An exposed β-strand edge poses two chemical problems for a binder: its backbone amides and carbonyls need hydrogen-bond partners, and the side chains around it need a surface of matching shape and polarity. The site on this YbgC/FadM family acyl-CoA thioesterase, from an unclassified Candidatus Omnitrophota bacterium, combines such an edge with a helix and several partly charged loops. All structures and binding effects described here are predicted by computation, and none has been measured.

The target sequence is MEKTIYYHDTDAGGVVYYANYLKFLEEARTEYLVERGISPHGDFFYAVIECHVKYKSPARYGDRIRVTAEITKITAAQIHFRQDIFHAQDGRLLVTADVRLVCLSRDFKPEALSDDVRGRLQ

The starting binder, an 87-residue minibinder, is GSASDRVITPVFEFDGDNLKIIVILDDNGDEQEEEVYYPLDHRSVDELTVKFLYEKDGDNLRVKIRISDDKGNSKDFDVTFPLSDDS

Predicted complex (target, then binder):
Amino acid sequence: MEKTIYYHDTDAGGVVYYANYLKFLEEARTEYLVERGISPHGDFFYAVIECHVKYKSPARYGDRIRVTAEITKITAAQIHFRQDIFHAQDGRLLVTADVRLVCLSRDFKPEALSDDVRGRLQ
Amino acid sequence: GSASDRVITPVFEFDGDNLKIIVILDDNGDEQEEEVYYPLDHRSVDELTVKFLYEKDGDNLRVKIRISDDKGNSKDFDVTFPLSDDS
Repeated sequence: MEKTIYYHDTDAGGVVYYANYLKFLEEARTEYLVERGISPHGDFFYAVIECHVKYKSPARYGDRIRVTAEITKITAAQIHFRQDIFHAQDGRLLVTADVRLVCLSRDFKPEALSDDVRGRLQ
Repeated sequence: GSASDRVITPVFEFDGDNLKIIVILDDNGDEQEEEVYYPLDHRSVDELTVKFLYEKDGDNLRVKIRISDDKGNSKDFDVTFPLSDDS
């Protein structure tokens, strides 16, 4: 996922608010799942249980960024992502994150990932 | 087809010097939201951790949120949503 940093993403000095990186990371994960045909709704769904973000270098108004999403582990009910945000033009690492999703039933209980979903993630 | 959907989504936004988390429950088209705020100083924080725990308790969903950073700050939040009667 690539995007341009707009003025409304930034403080008065043109630096991206740290909270907005979490939004960009979520958007990239959503694109990752949608591209693989995984629906966010139905009899079960995926929810974030942990997000650990390291802020390395700021993005600024007018920058282009590239947000990645890579699966590092799939458990019975969880999907683990490594995500990085790069400055698209020079490759500088801006943010790195580890994110864990859990598959939940309608009763908010951990639900095993189906074989179909597992196949789509590989 | 599915007759009912239930989804909980944390939405991350900025609000001045805060991380705002809007927790949105969509319970078969009935949307509810709760907001929590965490002071987030983007010049002095290098690492942030956000954890969520989702628990159904009778006819309620409890969402427990812990936010911590590398400056030694930590806050816990606990929000509750009534759930519709369905099976």

Binder residues 46 to 52 pair backbone to backbone with target residues 55 to 49. On one flank, the binder's Phe12, Phe14 and Leu19 meet the target's helical region, from Tyr17 to Leu22. On the other, its Arg6, Ile8, Lys56 and Leu61 surround the target loop from Arg106 to Phe108. Each round mutates the best design so far and is compared with it.

The first round introduces R6Y, E47V and L48V, and predicted binding is weaker. Binder Tyr6 reaches target Phe45 but lacks the arginine's hydrogen bond to the backbone of target Arg106. On the pairing strand, Val47 gives up a hydrogen bond to target His52, although binder Thr49 supplies another, and Val48 keeps its backbone pairing. The cost cannot be assigned to one mutation.

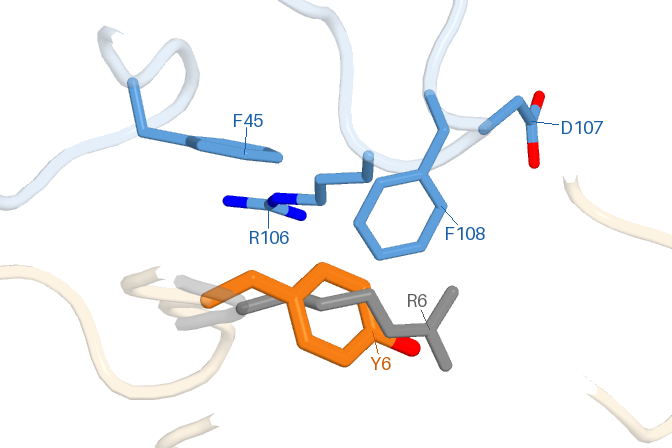
R6Y beside target Phe45, Arg106, Asp107 and Phe108, with the old side chain gray, the new one orange and target residues blue. Here and below, any dashes link polar atoms that lie close in one sampled model; the text goes by what most predictions agree on, which may be fewer bonds.

With D46E, L48E and L61Y, the design underperforms in silico by a wide margin. Strand pairing survives, and binder Glu48 even hydrogen-bonds to target Tyr55, but a carboxylate may be costly to bury where leucine sat. Binder Tyr61 still lies against target Phe108, while binder Arg6 loses both that ring and its hydrogen bond to the loop.

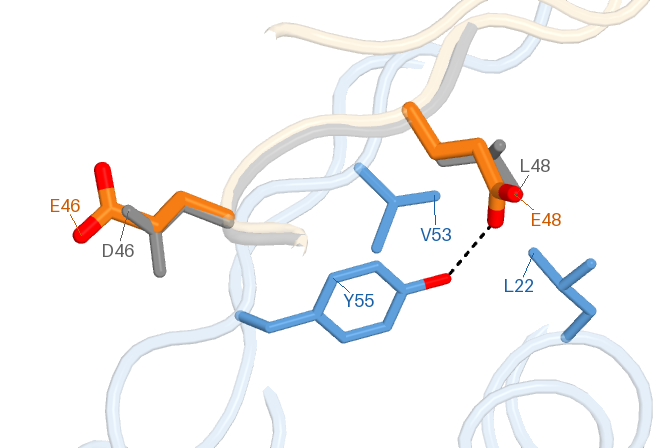
L48E and D46E, with target Leu22, Val53 and Tyr55.

V45L, D46N and Y54F together leave predicted binding essentially unchanged. Binder Leu45 gains contact with target Tyr18, and Asn46 preserves the backbone pairing. Binder Phe54 loses the tyrosine's hold on target Val48, hydrogen bond included, but still covers Ala47, Ile49 and Leu104, suggesting that the ring matters more than the hydroxyl.

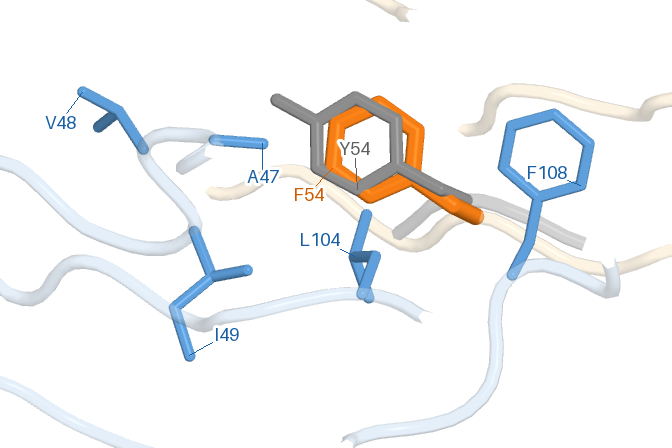
Y54F among target Ala47, Val48, Ile49, Leu104 and Phe108.

Next come F14V, E47F and L48K, which make predicted binding far weaker. The binder cannot be placed reliably, so no new contacts can be read. Removing the ring that lay against target Tyr17 and Asn20 could contribute, as could a charge at binder position 48.

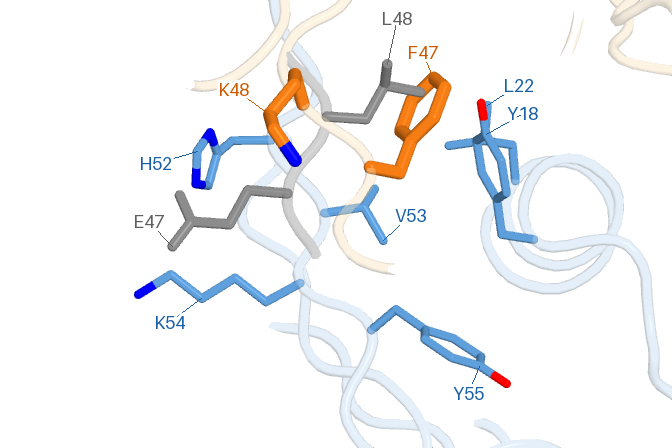
E47F and L48K, with target Tyr18, Leu22 and His52 to Tyr55.

The pair F12L and Y54Q underperforms heavily in silico. Binder Leu12 retains the contact with target Leu22, but Gln54 only grazes the nonpolar patch around target Ala47 and Leu104 that tyrosine covered. Binder Phe52 and Arg6 also lose contacts. A flexible amide is probably a poor substitute for the ring.

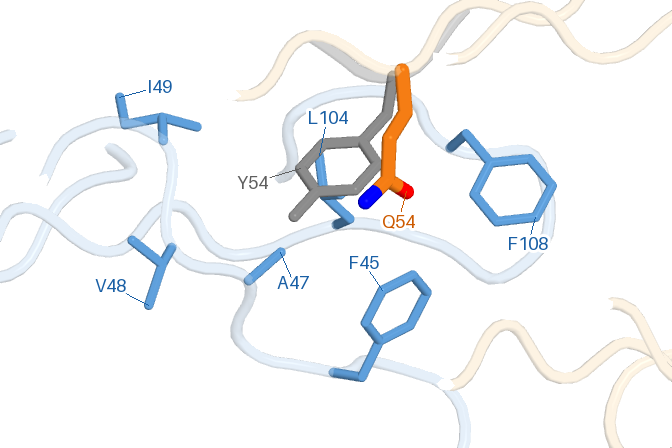
Y54Q near target Phe45, Ala47 to Ile49, Leu104 and Phe108.

After E47M and L48R, predicted binding is much weaker. Binder Met47 lies along target His52 and Lys54 without the glutamate's hydrogen bond, and Arg48 extends to target Tyr18. Meanwhile binder Leu19 and Phe52 come away from target Leu22 and Ile49, as though the long charged side chain disturbed the nonpolar fit.

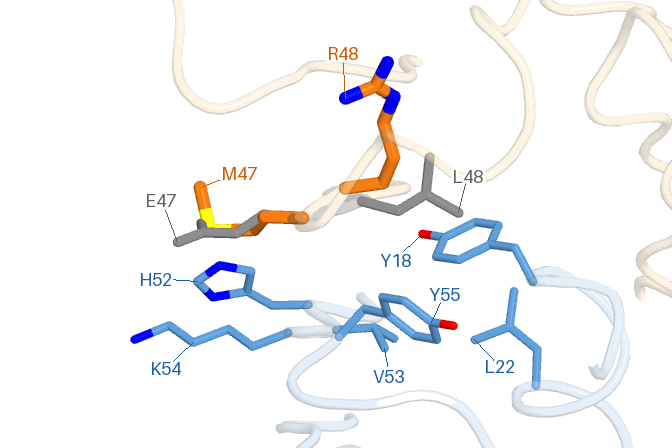
L48R and E47M, with target Tyr18, Leu22 and His52 to Tyr55.

V7A with E47N performs about as well in silico as the starting design. Binder Ala7 largely relinquishes target His41, and Asn47 withdraws from target His52 and Lys54, with binder Thr49 taking over the bond to His52. Glu47 thus appears replaceable, which directs suspicion for the earlier losses toward its companion mutations.

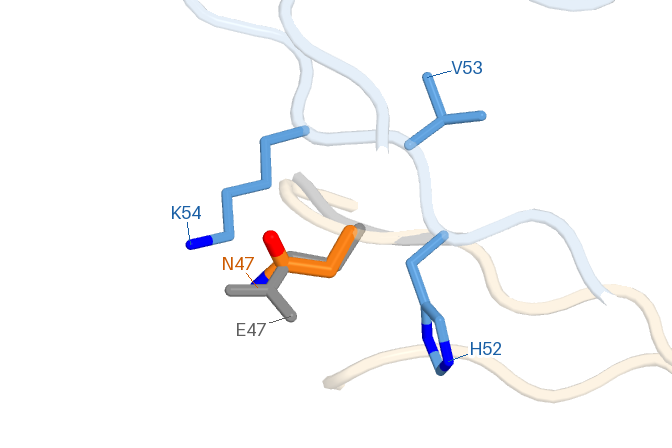
E47N opposite target His52, Val53 and Lys54.

V7K and D41N follow, and predicted binding is stronger. Binder Lys7 keeps the contact with target His41 and is long enough to donate a hydrogen bond to the backbone of Pro40. Where aspartate made little contact, the neutral Asn41 meets target Tyr17 and bonds to the backbone of Tyr18 and Ala19. Binder His42 loses its contacts, but Asp5 gains a salt bridge to target Arg106. Both mutations are carried forward.

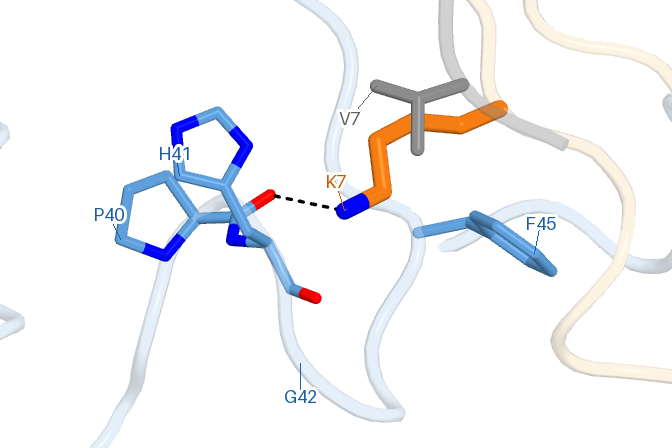
V7K beside target Pro40, His41, Gly42 and Phe45.

Adding L25F and N41K makes no appreciable difference to predicted binding. The larger binder Phe25 reaches target Phe108, whereas Lys41 loses all of the asparagine's contacts. Either the changes offset each other or neither matters much, and neither is retained.

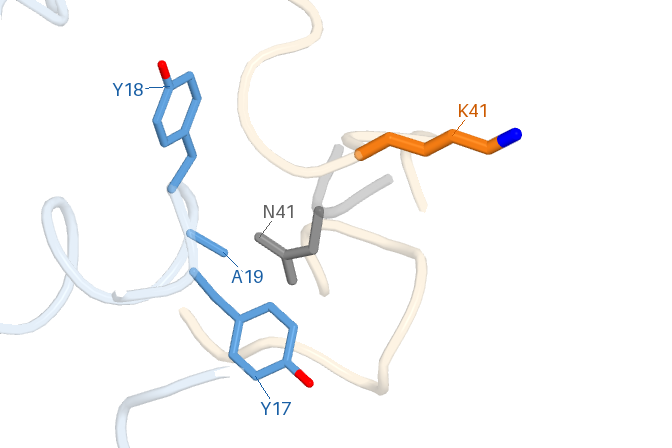
N41K near target Tyr17, Tyr18 and Ala19.

The combination D5L, K7S and N18V underperforms in silico. Binder Leu5 touches target Gly42 but cannot form the salt bridge to Arg106, and the short Ser7 meets target Phe45 instead of bonding to Pro40. Binder Val18 has no lasting contact. The two lost polar interactions are a plausible cause.

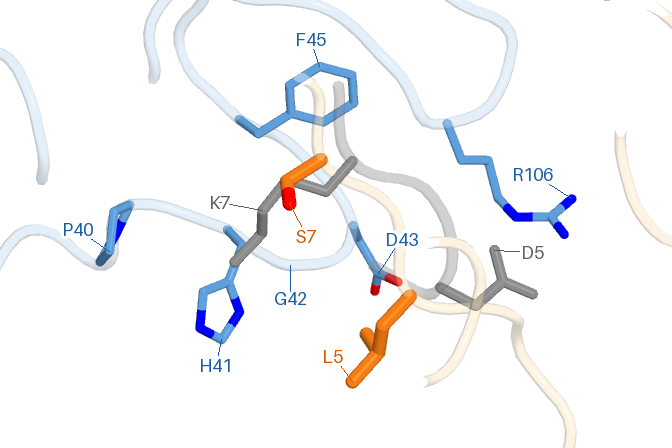
K7S and D5L, with target Pro40 to Asp43, Phe45 and Arg106.

Predicted binding under V50A, L61E and D86L is far weaker. Binder Ala50 still pairs with target Cys51 but offers less nonpolar bulk, and Glu61 sets a charge against target Phe108. Binder Leu86 forfeits a salt bridge to target Arg106, from which binder Arg6 also detaches. That bridge vanished without evident cost in the ninth round, making the other changes likelier causes.

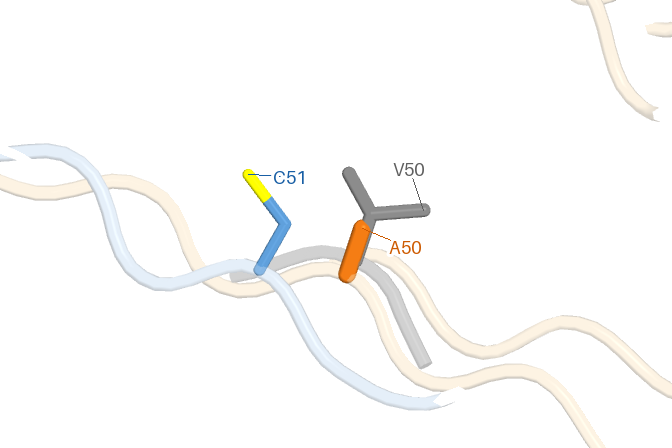
V50A opposite target Cys51.

The design bearing F14Q, S44M and V50I outperforms the best design so far in silico. Binder Gln14 stays against target Tyr17 and adds a hydrogen bond to the backbone of Ala19, which phenylalanine could not make. Binder Ile50 keeps its pairing with target Cys51 and, one carbon larger than valine, reaches Leu22. Met44 has no stable target contact. The gain cannot be apportioned, and all three are carried forward.

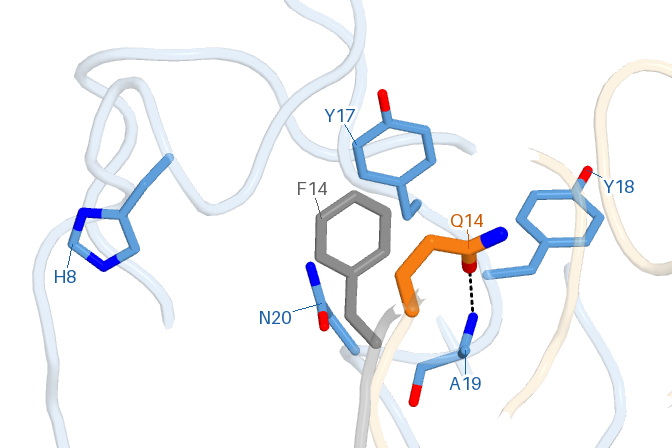
F14Q among target His8 and Tyr17 to Asn20.

K51R and S68E leave predicted binding where it was. Binder Arg51 adds a salt bridge to target Glu50, while Glu68, like the serine, stays clear of the target. Binder His42 regains contacts as Gln14 loses target Ala19, and the exchange brings no net benefit.

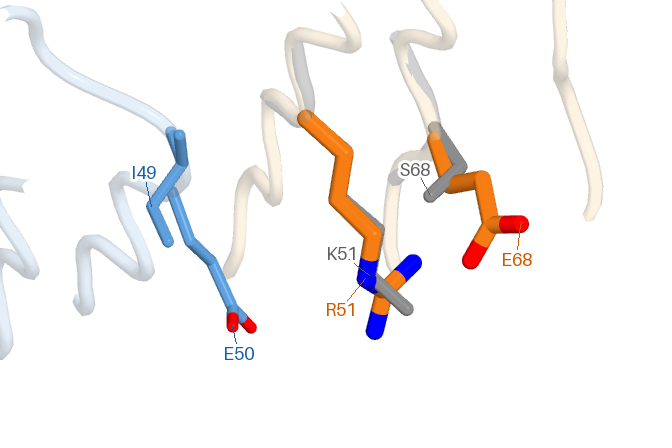
K51R and S68E, with target Ile49 and Glu50.

With D5S, Q14Y and F52D, the binder is predicted to bind more weakly. Its Ser5 loses the salt bridge to target Arg106, and Tyr14 keeps target Tyr17 but not the bond to Ala19. Binder Asp52 maintains backbone pairing yet no longer covers target Val48 and Ile49, hydrocarbon side chains that are unlikely to suit a carboxylate.

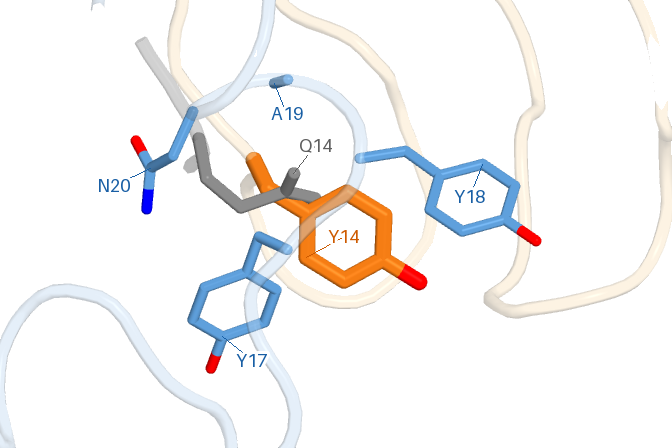
Q14Y beside target Tyr17 to Asn20.

P10W, H42R and K56H yield a design that underperforms in silico. Binder Trp10 meets target Ala47 instead of Val48, and Arg42 gains target Val15 and Tyr18. Binder His56 trades the salt bridge with target Asp107 for a bond to its backbone. Since binder Phe52 also leaves target Ile49, the bulky tryptophan may be crowding the strand, though the lost charge pair could equally be responsible.

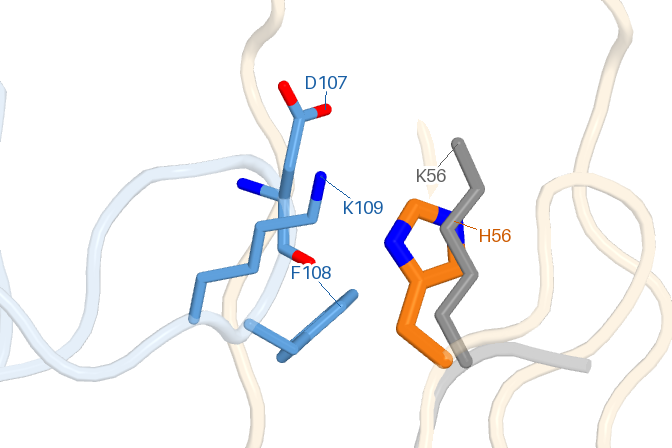
K56H near target Asp107, Phe108 and Lys109.

Predicted binding holds steady with F12M and E47D. Binder Met12 takes over the contact with target Leu22, so an aromatic ring seems unnecessary there. The shorter Asp47 scarcely reaches target His52 and Lys54, again suggesting that those contacts contribute little.

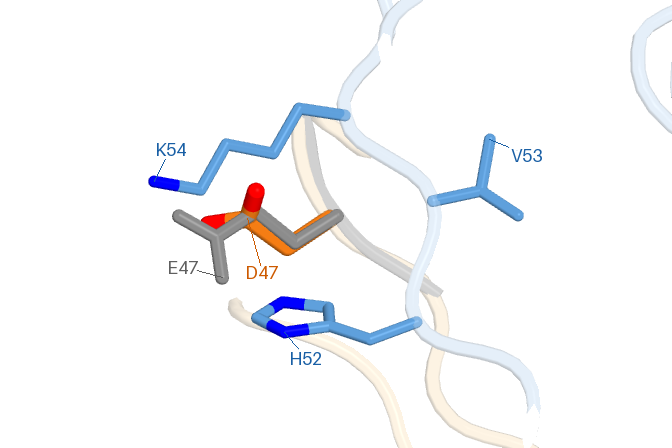
E47D opposite target His52, Val53 and Lys54.

L19V, L48Y and I50V give weaker predicted binding. Shortening binder residues 19 and 50 withdraws both from target Leu22. Binder Tyr48 reaches that leucine and hydrogen-bonds to target Tyr55, but these additions apparently fail to replace the close aliphatic fit.

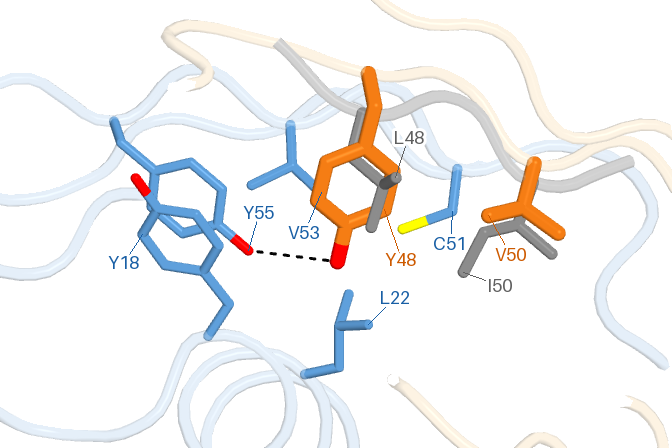
L48Y and I50V, with target Tyr18, Leu22, Cys51, Val53 and Tyr55.

S2G, A3P and K7R produce a design on a par with the best design so far in silico. Binder residues 2 and 3 remain peripheral. Lys7 has by now only a slight hold on the target, whereas Arg7 bonds to the backbone of target Pro40 and Gly42. The contacts do not explain why this brings no gain.

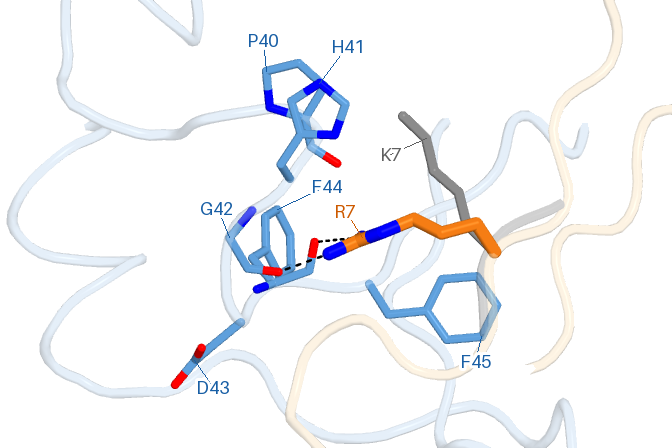
K7R beside target Pro40 to Phe45.

For Q14L, H42W and F52L, predicted binding is weaker. Binder Leu14 touches target Tyr17 and Ala19 but cannot make the glutamine's hydrogen bond, and Leu52 meets target Val48 and Ile49 with a smaller surface than phenylalanine. Either could outweigh the new contacts of binder Trp42 with target Asp11, Val15 and Tyr18.

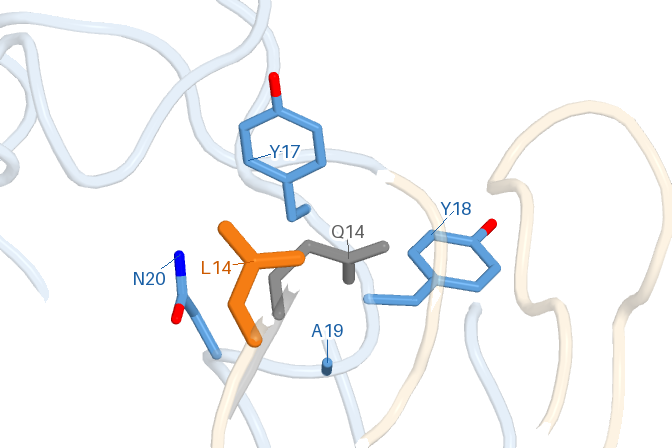
Q14L beside target Tyr17 to Asn20.

The best design overall comes from the twelfth round and carries V7K, F14Q, D41N, S44M and V50I. Its interface is modelled with confidence, and it is predicted to bind more strongly than the starting design.

Its sequence is GSASDRKITPVFEQDGDNLKIIVILDDNGDEQEEEVYYPLNHRMVDELTIKFLYEKDGDNLRVKIRISDDKGNSKDFDVTFPLSDDS

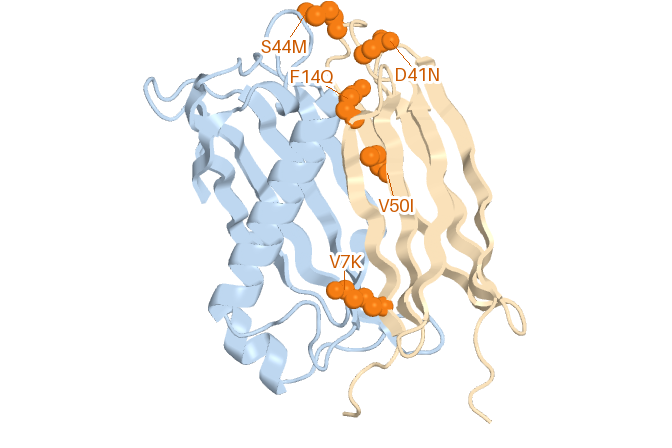
The final complex, with the target pale blue, the binder pale orange and side chains that differ from the start as orange spheres.

Because no mutation was tested alone, the target's preferences are inferences. The predictions favor a binder strand that pairs with target residues 49 to 55 and carries nonpolar side chains: leucine at 48, isoleucine at 50, phenylalanine at 52, and tyrosine or phenylalanine at 54. Target Leu22 appears best covered by binder Ile50, Leu19 and a phenylalanine or methionine at 12. At the margins, the favored binder has Gln14 bonding to the backbone of target Ala19, lysine or arginine at 7, and Asp5 and Lys56 opposite target Arg106 and Asp107, with Arg6 and Leu61 against target Phe108.

Binder positions 41, 47 and 51 tolerate some polar substitutions, and extra peripheral contacts often bring no predicted gain. The changes to avoid are charges at binder positions 48, 52 and 61, loss of the ring at 54, and smaller side chains around target Leu22. Every replacement of Leu48 appears in a design with weaker predicted binding, even when the backbone pairing remains intact.